# Variants of a minibinder against a Zymomonas monooxygenase

The target is the antibiotic biosynthesis monooxygenase from Zymomonas.

Target sequence: MTNAIDIVASVQAKEGHEAEVEKIMKAAVPPSRAEAGNVKYDVHKDLQHKGHFVFIERWANNAAIGEHGATPHFQKLVHDLEPISDGLDVVFLECLTEKSLA

Starting binder sequence: HHFNYHFKLSGFNYILKVFIAKQVFIVGLALEELVKIGKLSPEVERFINEVDFINNNFKGFSKKEMKEALKILARIKKKAEKLLAQ

Every structure and every change in binding described here is a computed prediction, not a measurement.

1. What does Y5W/S10R do to the starting design? Binder Y5 lies against target F92 and shares a backbone hydrogen bond with it, while binder S10 grazes target D86 and G87. The variant is a poorer predicted binder, so the starting design stays. It has no reliably modelled position on the target, and neither loop edit can be singled out.

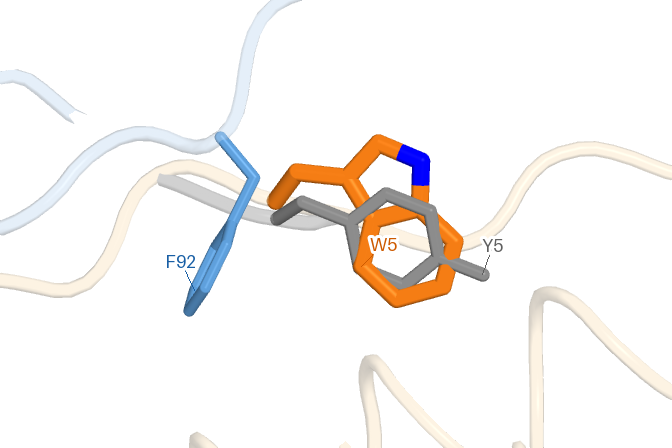
Y5W beside target F92, with the old side chain in gray, the new one in orange and the target's residues in blue. In every panel, a dashed line is a polar contact in that particular model; only those that persist from model to model count as bonds in the text.

2. How does Y14G/F25V fare? In the binder's first helix, Y14 rests on target E82, G87 and L88, and F25 on target I5, I65 and F92. The pair underperforms in silico and is dropped. No dependable complex emerges; shrinking two aromatic side chains at once may remove too much packing surface.

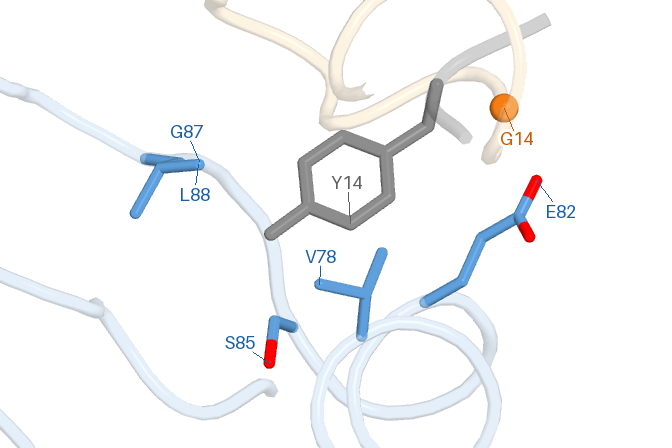
Y14G near target E82, G87 and L88.

3. What about Y14L/I15L? Binder Y14 contacts target E82, G87 and L88, and its neighbor I15 contacts target V78 and E82. This is a far better predicted binder, and both edits are carried forward. L14 now meets target V78 and E82, while L15 meets target Q75 and V78. The leucines may fit more closely around the hydrophobic V78, though their separate contributions are unknown.

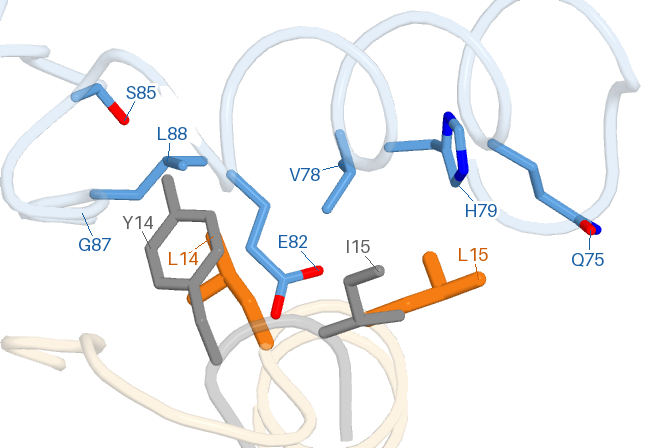
Y14L/I15L among target Q75, V78, E82, G87 and L88.

4. What follows from F19N/F25W? Binder F19 leans on target Q75, and binder F25 covers target I5, I65 and F92. The edits are expected to reduce affinity relative to the best design so far and are not kept. N19 only skims target G69, whereas W25 retains the old partners and adds target N62. Lost packing at 19 or crowding by the larger ring at 25 could be responsible.

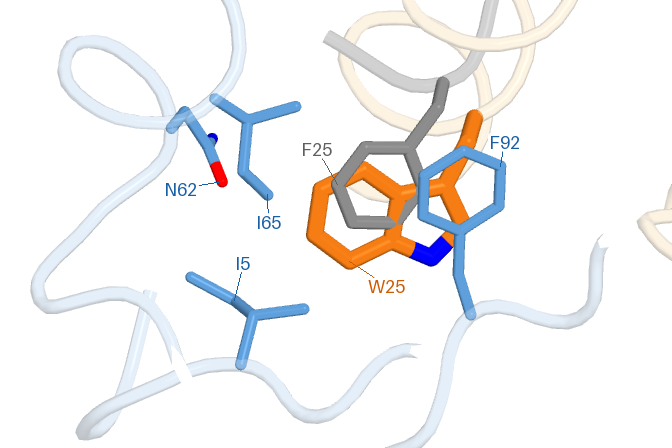
F25W with target I5, N62, I65 and F92.

5. What happens when F7Y adds a hydroxyl to the binder's strand? F7 pairs its backbone with target V90 and sits against target F92. The variant is less likely to bind, by the model, so F7 stays. Y7 makes the same contacts, which leaves the result unexplained, although a polar group may be costly in these nonpolar surroundings.

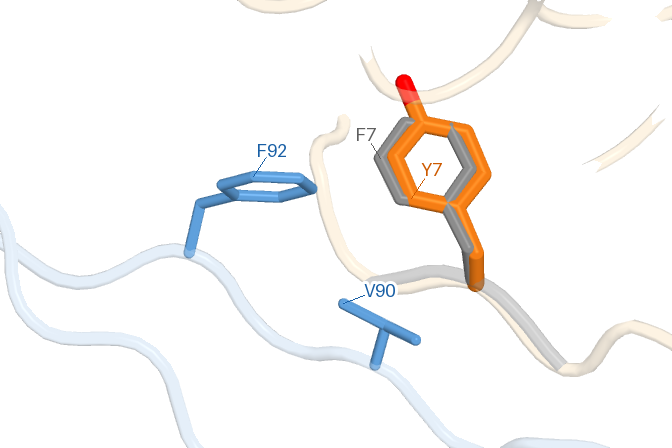
F7Y next to target V90 and F92.

6. How does the design respond to K22M? Binder K22, in the first helix, lies on target G69 and F74. The edit is expected to enhance affinity greatly and joins the best design so far. M22 keeps both partners and also reaches target I65, while binder I26 picks up a backbone hydrogen bond to target N62. Methionine is long and flexible like lysine but uncharged, which probably suits this hydrophobic patch.

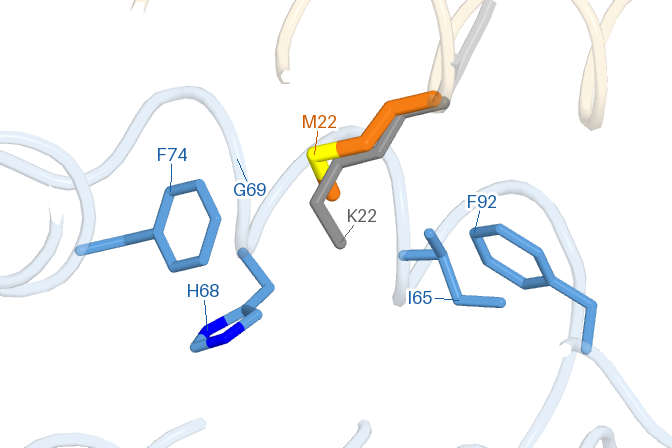
K22M amid target I65, G69 and F74.

7. What is the effect of S10E? Binder S10 sits in a loop, only just within reach of target D86 and G87. The edit is predicted to be tolerated, with no clear gain, and is not adopted. E10 makes equally faint contact, so its charge probably stays in solvent.

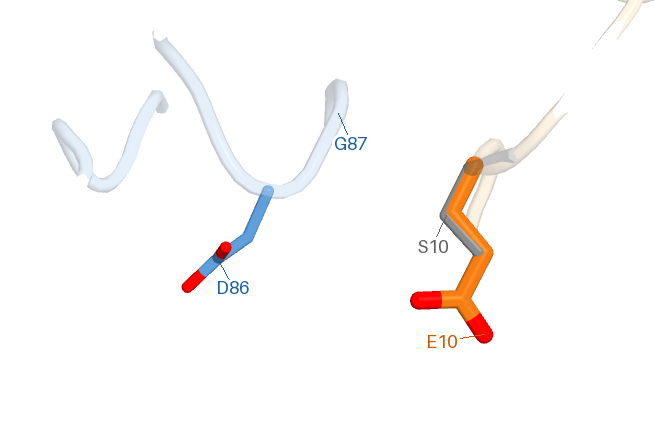
S10E near target D86 and G87.

8. What comes of S10G/N13H? Both binder positions are peripheral, with S10 brushing target D86 and G87 and N13 brushing target E82. The variant performs about the same in silico, and the best design so far stands. G10 remains marginal, H13 forms a backbone hydrogen bond to target E82, and binder I26 loses its bond to target N62. These changes may cancel, or each may matter little.

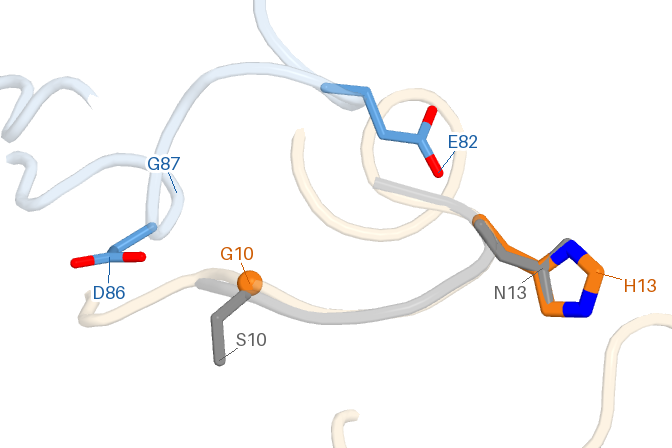
S10G/N13H with target E82, D86 and G87.

9. How does Y5S/L9Y compare? Binder Y5 rests against target F92, and binder L9 pairs its backbone with target L88. The combination is predicted to be highly damaging and is discarded. The model cannot place this binder with confidence. Removing a ring at one end of the strand or adding one at the other could upset its pairing with the target.

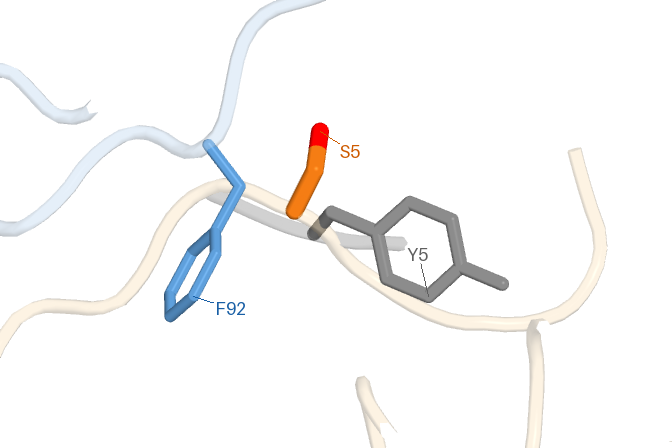
Y5S beside target F92.

10. And L9I/G60K? Binder L9 makes that backbone bond to target L88, while G60, in the binder's second helix, has no lasting contact with the target. Predicted binding is essentially unchanged, and neither edit is retained. I9 keeps the bond and K60 stays clear of the target, though the bond from binder I26 to target N62 disappears. A similar aliphatic side chain at 9 appears compatible with strand pairing.

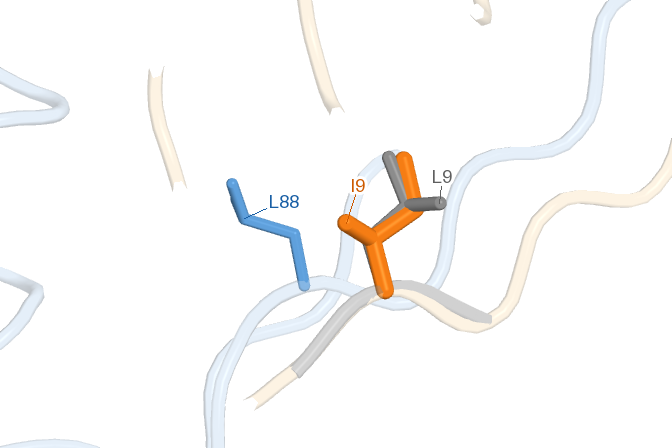
L9I alongside target L88.

11. Where does K8G/F25Q lead? Binder K8 lies along target D89, and binder F25 nestles against target I5, I65 and F92. The variant is far less likely to bind, by the model, and is set aside. No convincing bound arrangement is found. Glycine may loosen the strand, and polar glutamine may be a poor match for the hydrophobic cluster, but the two effects cannot be separated.

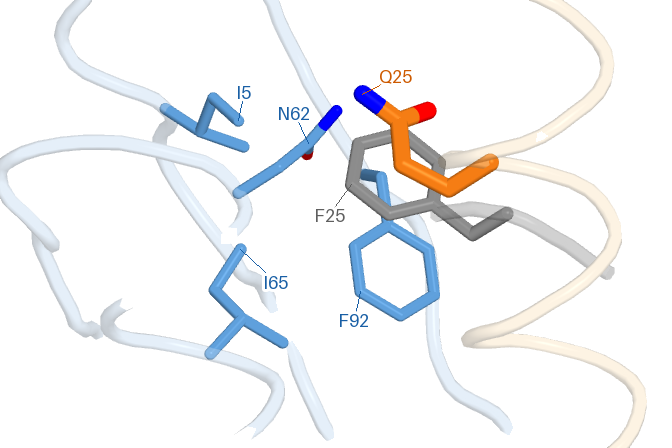
F25Q with target I5, N62, I65 and F92.

12. What does L14R change? Binder L14 touches target V78 and E82. The variant underperforms in silico, so leucine stays. R14 still meets E82 and hydrogen-bonds to target S85, but it gives up V78. The new polar contact apparently does not repay the lost hydrophobic one.

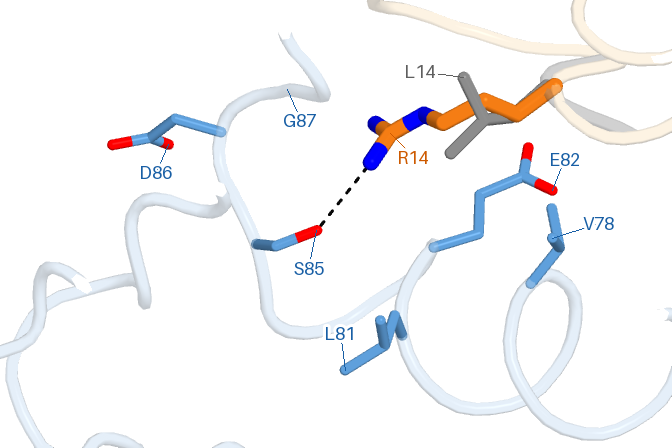
L14R among target V78, E82 and S85.

13. How does F12K/L29Q turn out? Binder F12, in a loop, has only glancing contact with target E82, as does binder L29, in the first helix, with target I5 and N62. The pair is predicted to be advantageous, and both edits are carried forward. K12 remains peripheral, Q29 settles against target N62, and binder I26 loses its backbone bond to that residue. Polar side chains may suit these edge positions better than greasy ones, though neither edit is tested alone.

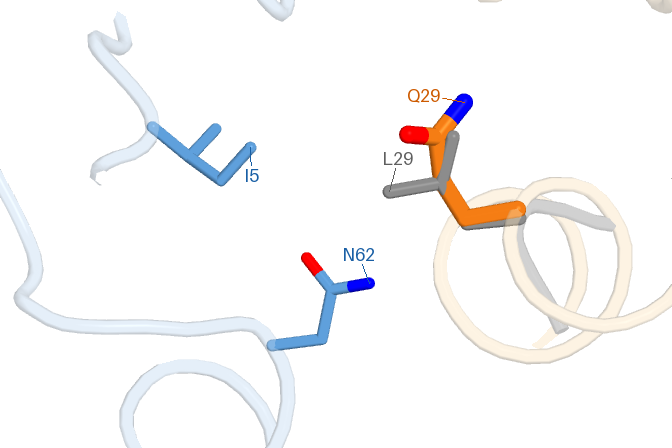
L29Q near target I5 and N62.

14. What does N13H do by itself? In the best design so far, binder N13 has a backbone hydrogen bond to target E82. The variant is an about equally good predicted binder, and asparagine is kept. H13 makes the same bond, which suggests that this contact depends little on the side chain.

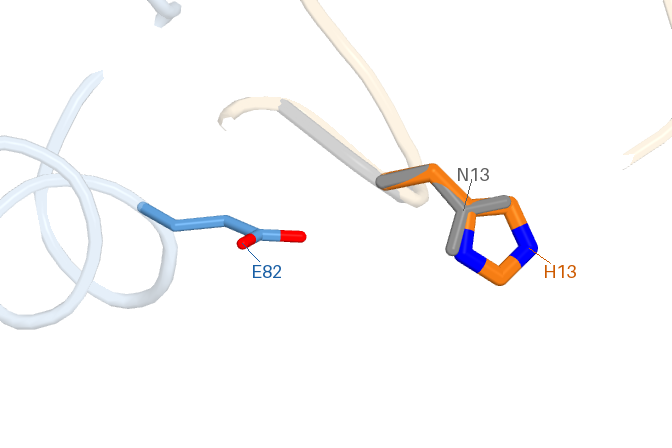
N13H beside target E82.

15. What if the binder's strand carries F7M? F7 hydrogen-bonds through its backbone to target V90 and presses on target F92. The edit is expected to reduce affinity sharply and is rejected. M7 preserves the backbone bond but loses the contact with F92. Strand pairing alone therefore seems insufficient here, and the aromatic ring probably supplies important packing.

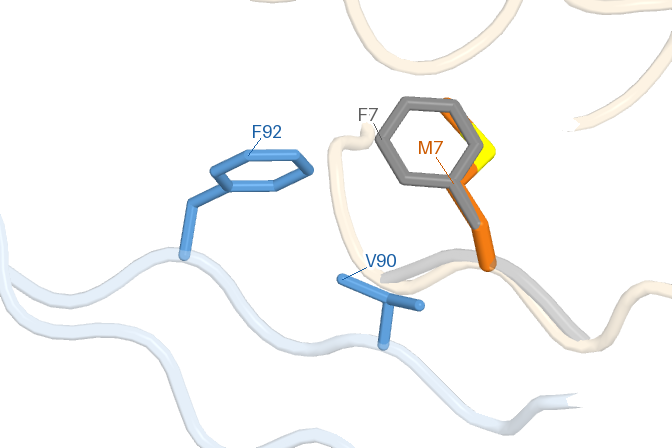
F7M next to target V90 and F92.

16. What results from Y5I/F7Y? Binder Y5 and F7 both contact target F92, and F7 also pairs with target V90. The variant is a poorer predicted binder and is not taken up. I5 and Y7 retain these contacts, so the contacts offer no explanation. F7Y underperforms alone in variant 5 and may account for the result, leaving the effect of Y5I uncertain.

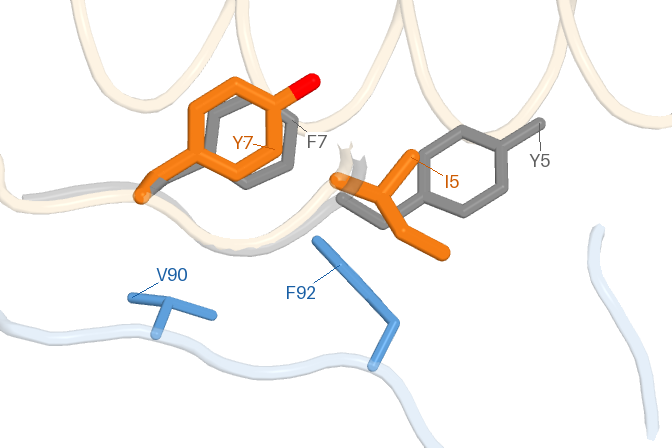
Y5I/F7Y with target V90 and F92.

The best design overall is variant 13, which carries F12K/Y14L/I15L/K22M/L29Q. It is a far better predicted binder than the starting design, and its interface is modelled with confidence.

Final binder sequence: HHFNYHFKLSGKNLLLKVFIAMQVFIVGQALEELVKIGKLSPEVERFINEVDFINNNFKGFSKKEMKEALKILARIKKKAEKLLAQ

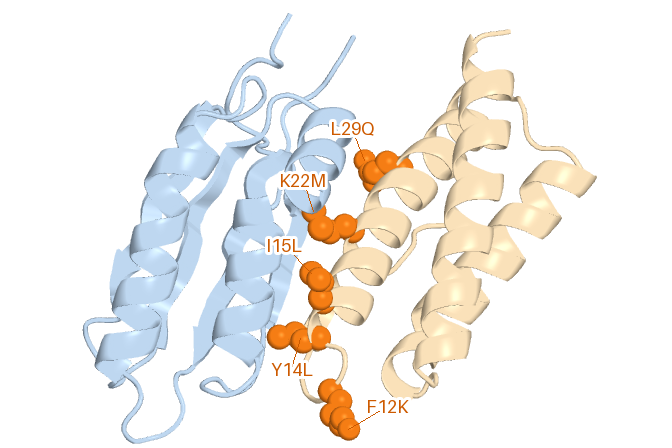
The whole final complex, with the target in pale blue, the binder in pale orange and the side chains that differ from the start as orange spheres.

Against this target, the predictions favor a paired strand beside a largely hydrophobic helix face. On the strand, binder F7 and L9 make backbone bonds to target V90 and L88, while binder H6 and K8 engage target D89 through a hydrogen bond and a salt bridge. Position 7 does best with phenylalanine against target F92, which binder Y5 also touches.

Along the binder's helix, the predictions favor leucines at 14 and 15 around target V78, uncharged methionine at 22 against target I65, G69 and F74, and phenylalanine at 25 over target I5, I65 and F92. Every variant replacing F25 underperforms in silico, though each carries a second edit. At the rim, polar residues at binder 12 and 29 are favored as a pair, and positions 10 and 13 allow some variety.

The predictions argue against tyrosine or methionine at binder position 7, arginine at 14 and lysine at 22. More tentatively, since the evidence comes from paired edits, they discourage glycine at 8, a bulky ring at 9, and small or polar replacements for the aromatic residues at 5, 19 and 25.